# Side-chain changes in a minibinder for a Vibrio TonB domain

The target was the TonB C-terminal domain-containing protein from Vibrio sp. HA2012.

Target sequence: MRPNLDTSPHNLNNRIHMKARITTPLILLCSSIAYADTTPDPVKIQRYMAVYNQIIDRKLDDVSAFKGNACELTVYLTREGHVEYVDMENQGELCRKAFNAVWSINRFPLPADWKIARELTKFRETIRP

Starting binder sequence: MRRRRGRRRLEVTTEITVEDEDGEIYEFEFEFEFEEDDDEEDLKRAASEVIRENKDKLSDSVLWQIYVRLRKFMKKVRKELERLRRQ

The two are predicted to dock like this:
Amino acid sequence: MRPNLDTSPHNLNNRIHMKARITTPLILLCSSIAYADTTPDPVKIQRYMAVYNQIIDRKLDDVSAFKGNACELTVYLTREGHVEYVDMENQGELCRKAFNAVWSINRFPLPADWKIARELTKFRETIRP
Amino acid sequence: MRRRRGRRRLEVTTEITVEDEDGEIYEFEFEFEFEEDDDEEDLKRAASEVIRENKDKLSDSVLWQIYVRLRKFMKKVRKELERLRRQ
């Protein structure tokens, strides 16, 4: 009997099993009335974007070593302001730090007016130390 | 003759081995199920769900490595979905 004959690759002993089924509900907007009346409040959006920049910056470690570099990221939020997903434009060290900073934020604030809030549930940020 | 049939699904599994900042080795197995018409944003959402569900359990280094590996894996899945759609 040979216990060493098994050359199979090792599987996870403490495996994390995740089954994700993603059905895209492509709910593109069906309200024709909103077309004529939807003007986002750009001043309020800019204020929220400044807050987002500030809270992300507070979560970054010292990034002065990356002066002259940039990391662009896109953040998607739930209706409650929790991070749903993040897309980094590159995999450099500055982007690694930004990724971890964003995922460490419990909630991004959103305005109560959903017509404005929905413009903030997907935002792009550039980190330029 | 109709070429359209019931929607097909792609079931895929990936295994990811990572080393944290203390030298500890973690092995993960992730299973995904996609429909043939899922797009790139659906794939990104699935990968990010892994991060969201584990951000309080795993270190930053491990989460980043999972993200990097799943992003590469999802590019392969997209190619497989495109191949399925051509059949």

All structures and binding outcomes described here came from computer predictions, and none was measured.

1. With D42S/W64V, computed binding went down sharply, and the starting design remained the running best. W64, in the binder's second helix, had lain against the target's M88, Q91, C95, R96 and F99, while D42, in the first helix, had met target I22. The variant could not be placed reliably. Valine is probably too small to cover the surface that an indole ring spans, although the change at 42 may have contributed.

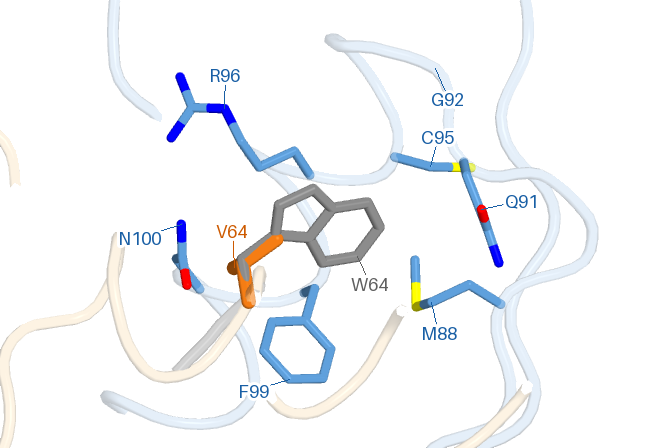
W64V, with the variant laid onto the earlier pose near target M88, R96 and F99, shows the old side chain in gray, the new one in orange and target residues in blue. These views use one predicted model apiece and draw its polar contacts as dashes; the text goes by what most predictions agree on, which may be fewer bonds.

2. E11R/S48L/K72E underperformed the running best by a wide margin in silico and was dropped. Binder S48, in the first helix, had rested against target Y85. K72 had only grazed target Q91, and E11 had made no lasting contact. No dependable complex emerged. Leucine may have suited the site poorly because its side chain cannot form hydrogen bonds, but the two charge reversals could also have been responsible.

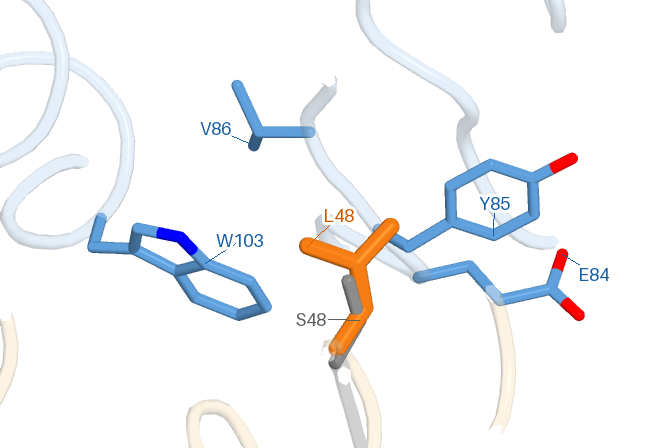
S48L is shown near target Y85, V86 and W103, with the variant laid onto the earlier pose.

3. E49A raised computed binding and became the running best. This position in the first helix brushed target I22 both before and after. Elsewhere, binder R9 no longer sat near the like-charged target R21, and a backbone hydrogen bond between binder E31 and target M18 disappeared. Relief of that repulsion may have helped, as may alanine's preference for helices, but the local contacts did not explain the gain.

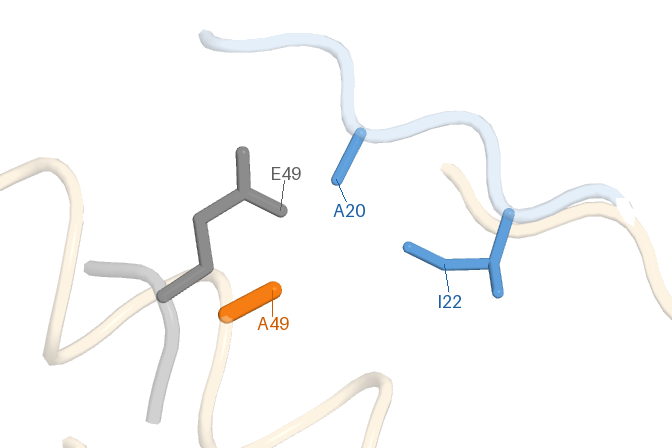
E49A is shown beside target A20 and I22.

4. Computed binding fell steeply for D37G/S48D, so the pair was not kept. Binder loop position 37 had no persistent contact with either side chain. D48 retained the contact with target Y85, reached W103 and formed a hydrogen bond to the V86 backbone. Meanwhile, binder R71 lost its hydrogen bond to the backbone of target M88. This exchange did not obviously account for so large a drop.

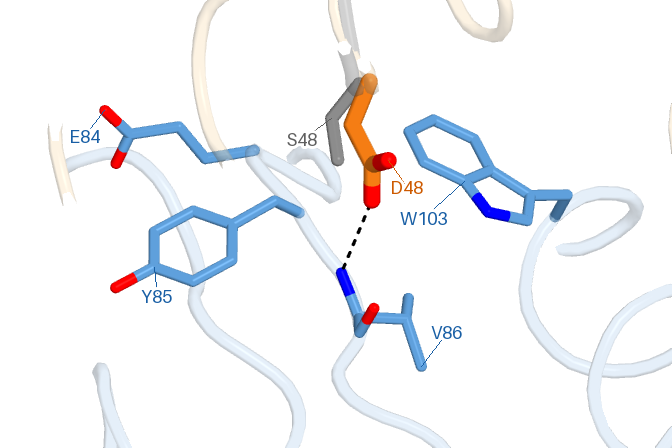
S48D is shown near target Y85, V86 and W103, with the old binder laid onto the new pose.

5. The variant E24A/D60G/W64L badly underperformed in silico and was discarded. Binder E24, in the second strand, had not engaged the target, whereas D60 had leaned on target N100 and W64 had covered the patch around M88 and F99. The resulting placement was uncertain. Leucine is hydrophobic but lacks tryptophan's broad, flat face, and glycine can loosen a helix, so either change in the second helix could have been costly.

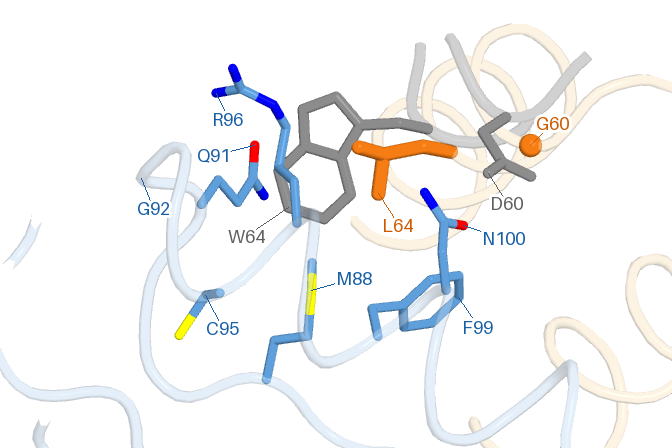
W64L and D60G are shown with target M88, R96, F99 and N100.

6. K44E/R52F/L63V sent computed binding far down, leaving the running best unchanged. Binder K44, in the first helix, had formed a salt bridge with target D87. E44 made a hydrogen bond to target Y85 but put a negative charge beside D87. F52 met target W103 as arginine had, V63 made fuller contact with target F99 than leucine had, and the binder moved. Replacing attraction with repulsion at 44 was the likeliest cause, though it was not tested alone.

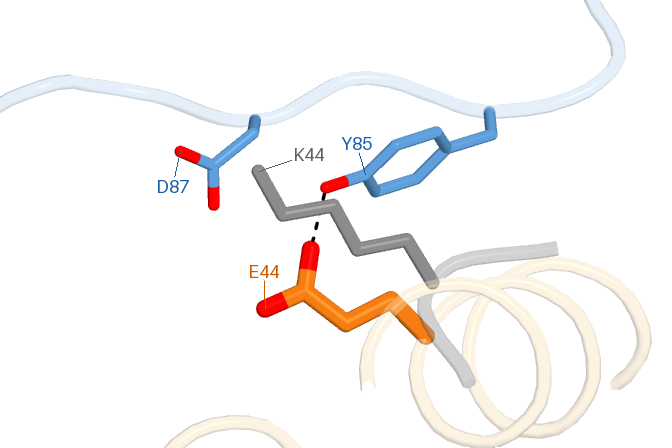
K44E is shown next to target Y85 and D87.

7. D38P underperformed in silico and was set aside. The aspartate, in the loop before the binder's first helix, had made a hydrogen bond to target T24, and proline kept no regular contact. The binder also settled differently, losing the hydrogen bond from its Y67 to the backbone of target M88. Proline removes a polar group and restricts the backbone, which may explain both the local loss and the distant one.

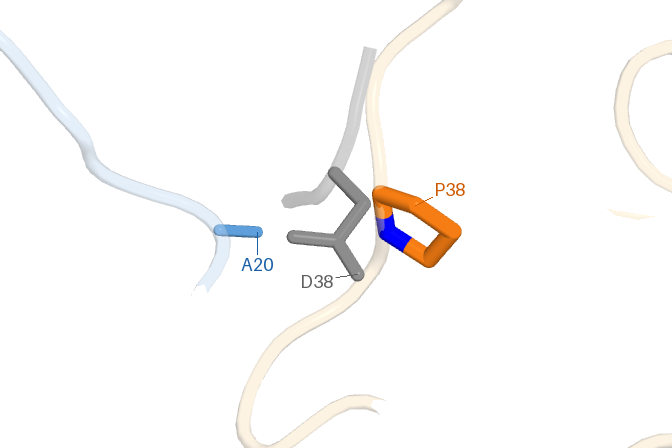
D38P is shown near target A20, with the old binder laid onto the new pose.

8. For D22N/Y26H/D37G, computed binding went up, and all three changes entered the running best. Binder Y26, in the second strand, had rested on target I16, a contact that histidine did not maintain. Loop positions 22 and 37 made no consistent contact before or after, and the binder's placement altered. The contacts offered no clear reason for the gain, but D37G, also present in variant 4, was evidently tolerable in this combination.

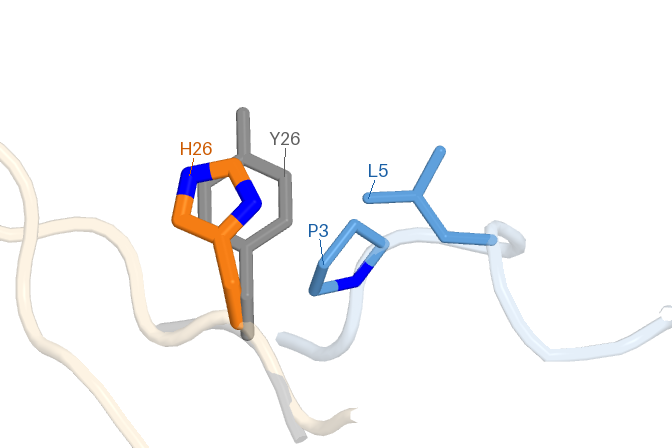
Y26H is shown with target P3 and L5, with the old binder laid onto the new pose.

9. S48E/E53A brought a large fall in computed binding and was not carried forward. Binder S48 had by then been nestled against target Y85 and W103, while E53, further along the same helix, had no stable partner on the target. The variant had no well-defined bound position. Like leucine in variant 2, glutamate may have been too large for the space at 48, although both came with other changes.

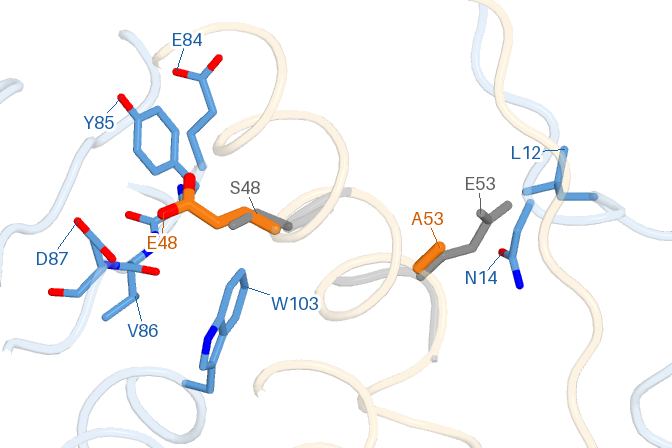
S48E and E53A are shown with target Y85, V86 and W103, with the variant laid onto the earlier pose.

10. F28L/E35D left computed binding essentially level, and the running best stood. Neither binder position, 28 in the second strand or 35 in the following loop, held a lasting target contact before or after. Both changes also preserved the general chemistry, one hydrophobic and the other acidic, which was consistent with the neutral result.

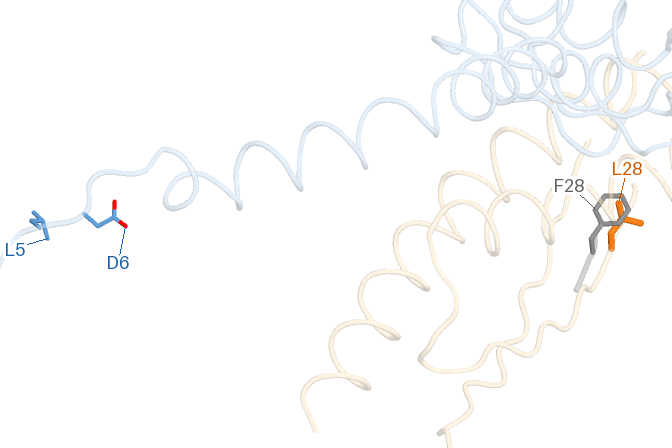
F28L is shown near target L5 and D6.

11. I25E/S48D strongly outperformed the running best in silico and replaced it. Position 25, in the binder's second strand, stayed out of regular contact. D48 kept serine's contacts with target Y85 and W103 and added a hydrogen bond to the backbone of target V86. As the binder repositioned, its Y67 and R71 also bonded to that backbone. Three hydrogen bonds were lost: binder E41 to target Y76, and binder R52 and R71 to the target backbone at E84 and M88, respectively. A short carboxylate seemed well suited to this exposed strand edge. Yet D48 had made the same bond in variant 4, so any benefit apparently depended on the surrounding sequence or placement, and I25E may have shared the credit.

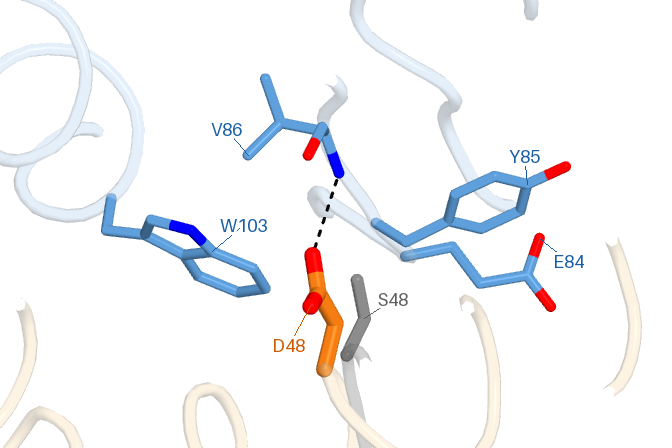
S48D is shown with target E84, Y85, V86 and W103.

12. With E11R/F32Y/E41K, computed binding dropped heavily, and none of the changes was retained. Binder F32, in a loop, had lain against target I16, while E11 and E41 had only skimmed target L12 and Y85, respectively. The prediction gave no trustworthy arrangement. An added hydroxyl might have disturbed the nonpolar contact at 32, but two acidic residues had also become basic. E11R had appeared in variant 2 as well, never on its own.

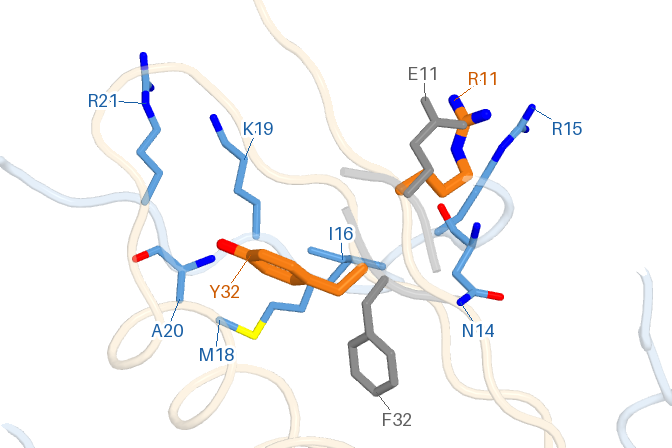
F32Y and E11R are shown near target R15, I16 and M18, with the variant laid onto the earlier pose.

13. F34L/W64E performed far below the running best in silico and was rejected. Binder loop residue F34 had no sustained target contact, whereas W64 still spanned target M88, Q91, C95, R96 and F99. The binder's position became uncertain. Glutamate could in principle pair with R96, but it would be a poor cover for the nonpolar residues nearby. The losses with valine, leucine and glutamate together suggested a need for a large aromatic side chain at 64, though none was tested alone.

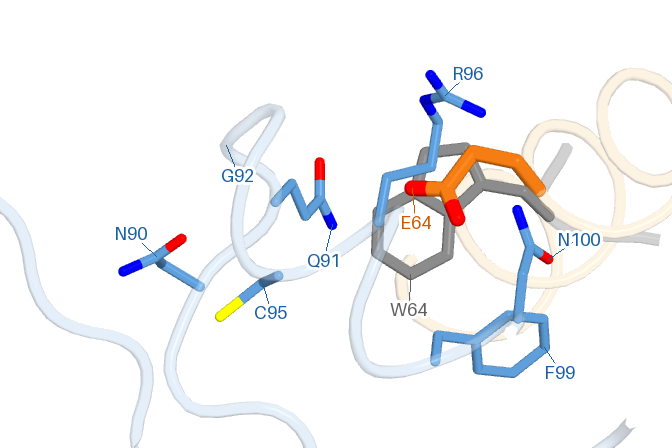
W64E is shown near target Q91, C95, R96 and F99, with the variant laid onto the earlier pose.

14. Computed binding hardly moved with E33K, which was not adopted. The glutamate, in a binder loop, had made only glancing contact with target R15 and I16. Lysine held no consistent contact, and the binder sat somewhat differently. Tolerance of a charge reversal suggested that this position contributed little at this stage.

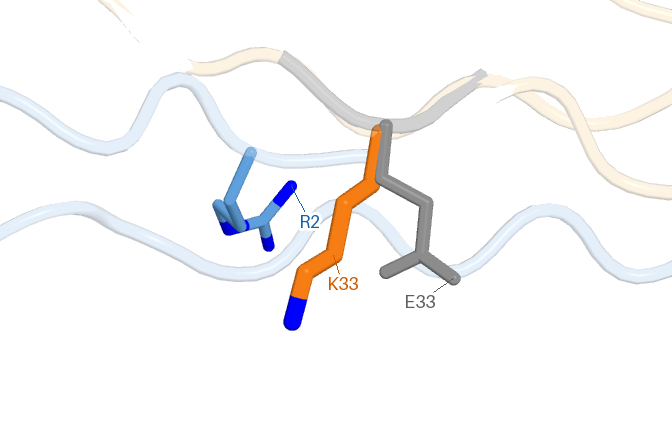
E33K is shown near target R2, with the old binder laid onto the new pose.

15. F32D/R52N greatly underperformed in silico, and the running best was retained. Binder F32 had contacted target I16, and R52, in the first helix, had lain against target W103. No reliable complex was predicted. Aspartate is a poor partner for isoleucine, and asparagine lacks the reach and positive charge that let arginine lie along an indole ring. Either loss could have mattered.

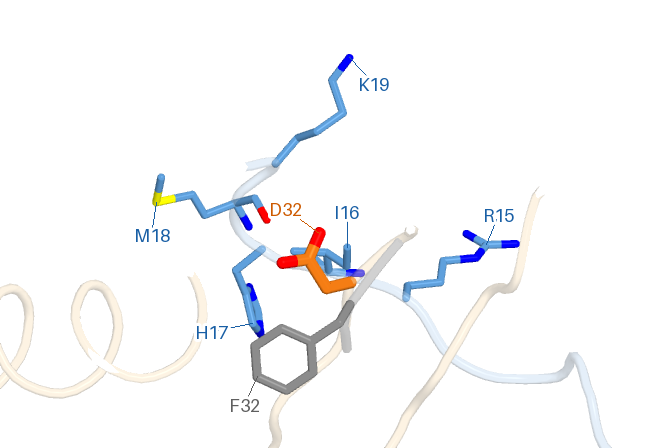
F32D is shown with target R15, I16 and M18, with the variant laid onto the earlier pose.

16. V12A performed on a par with the running best in silico and was left out. This binder loop position had no enduring target contact as either valine or alanine. Although the binder's placement changed, trimming a side chain away from the interface appeared to matter little.

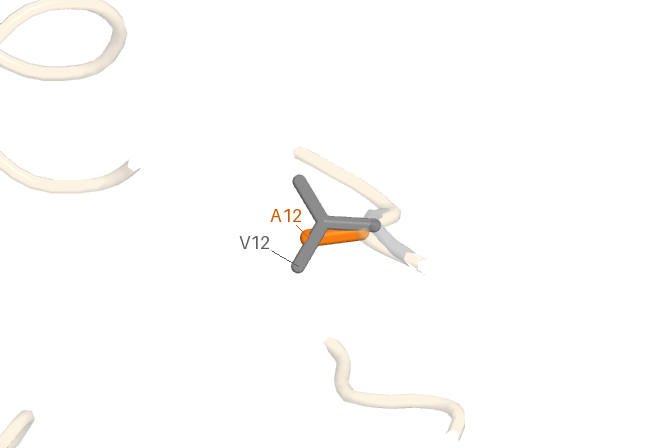
V12A is shown with the old binder laid onto the new pose and no target residue close enough to draw.

The best design overall was variant 11, carrying D22N/I25E/Y26H/D37G/S48D/E49A. It far outperformed the starting design in silico, and its interface was predicted with confidence.

Final binder sequence: MRRRRGRRRLEVTTEITVEDENGEEHEFEFEFEFEEGDDEEDLKRAADAVIRENKDKLSDSVLWQIYVRLRKFMKKVRKELERLRRQ

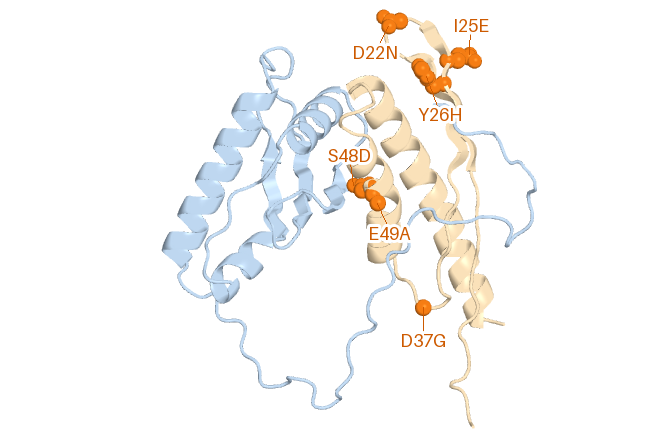
The whole final complex is shown with the target in pale blue, the binder in pale orange and side chains that differ from the start as orange spheres.

The predictions favored a binder whose two helices engaged the target's strand from E84 to M88 and the helical surface from C95 to W103. On the nonpolar side, they favored a broad aromatic residue at binder position 64, with tryptophan covering target M88, C95 and F99. Around it, binder I51 met target F99 and W103, R52 lay against W103, D60 met N100 and V68 met Q91. Outside the helices, binder F32 supplied a nonpolar contact with target I16.

Along the target strand, the predictions favored complementary charges and hydrogen bonds to the backbone. Binder K44 and R71 paired with target D87, and R45 paired with E84. Binder D48, Y67 and R71 all bonded to the backbone of target V86, with Y67 also reaching that of M88. A short polar residue appeared to suit position 48, although aspartate was favored in only one of its two settings. Alanine was preferred to glutamate at 49.

The predictions argued against proline at binder position 38. They also disfavored variants with a smaller or charged replacement for W64, an acid at 44, leucine or glutamate at 48, a more polar residue at 32, or the loss of R52. Those changes always came with others, so their individual costs remained inferences.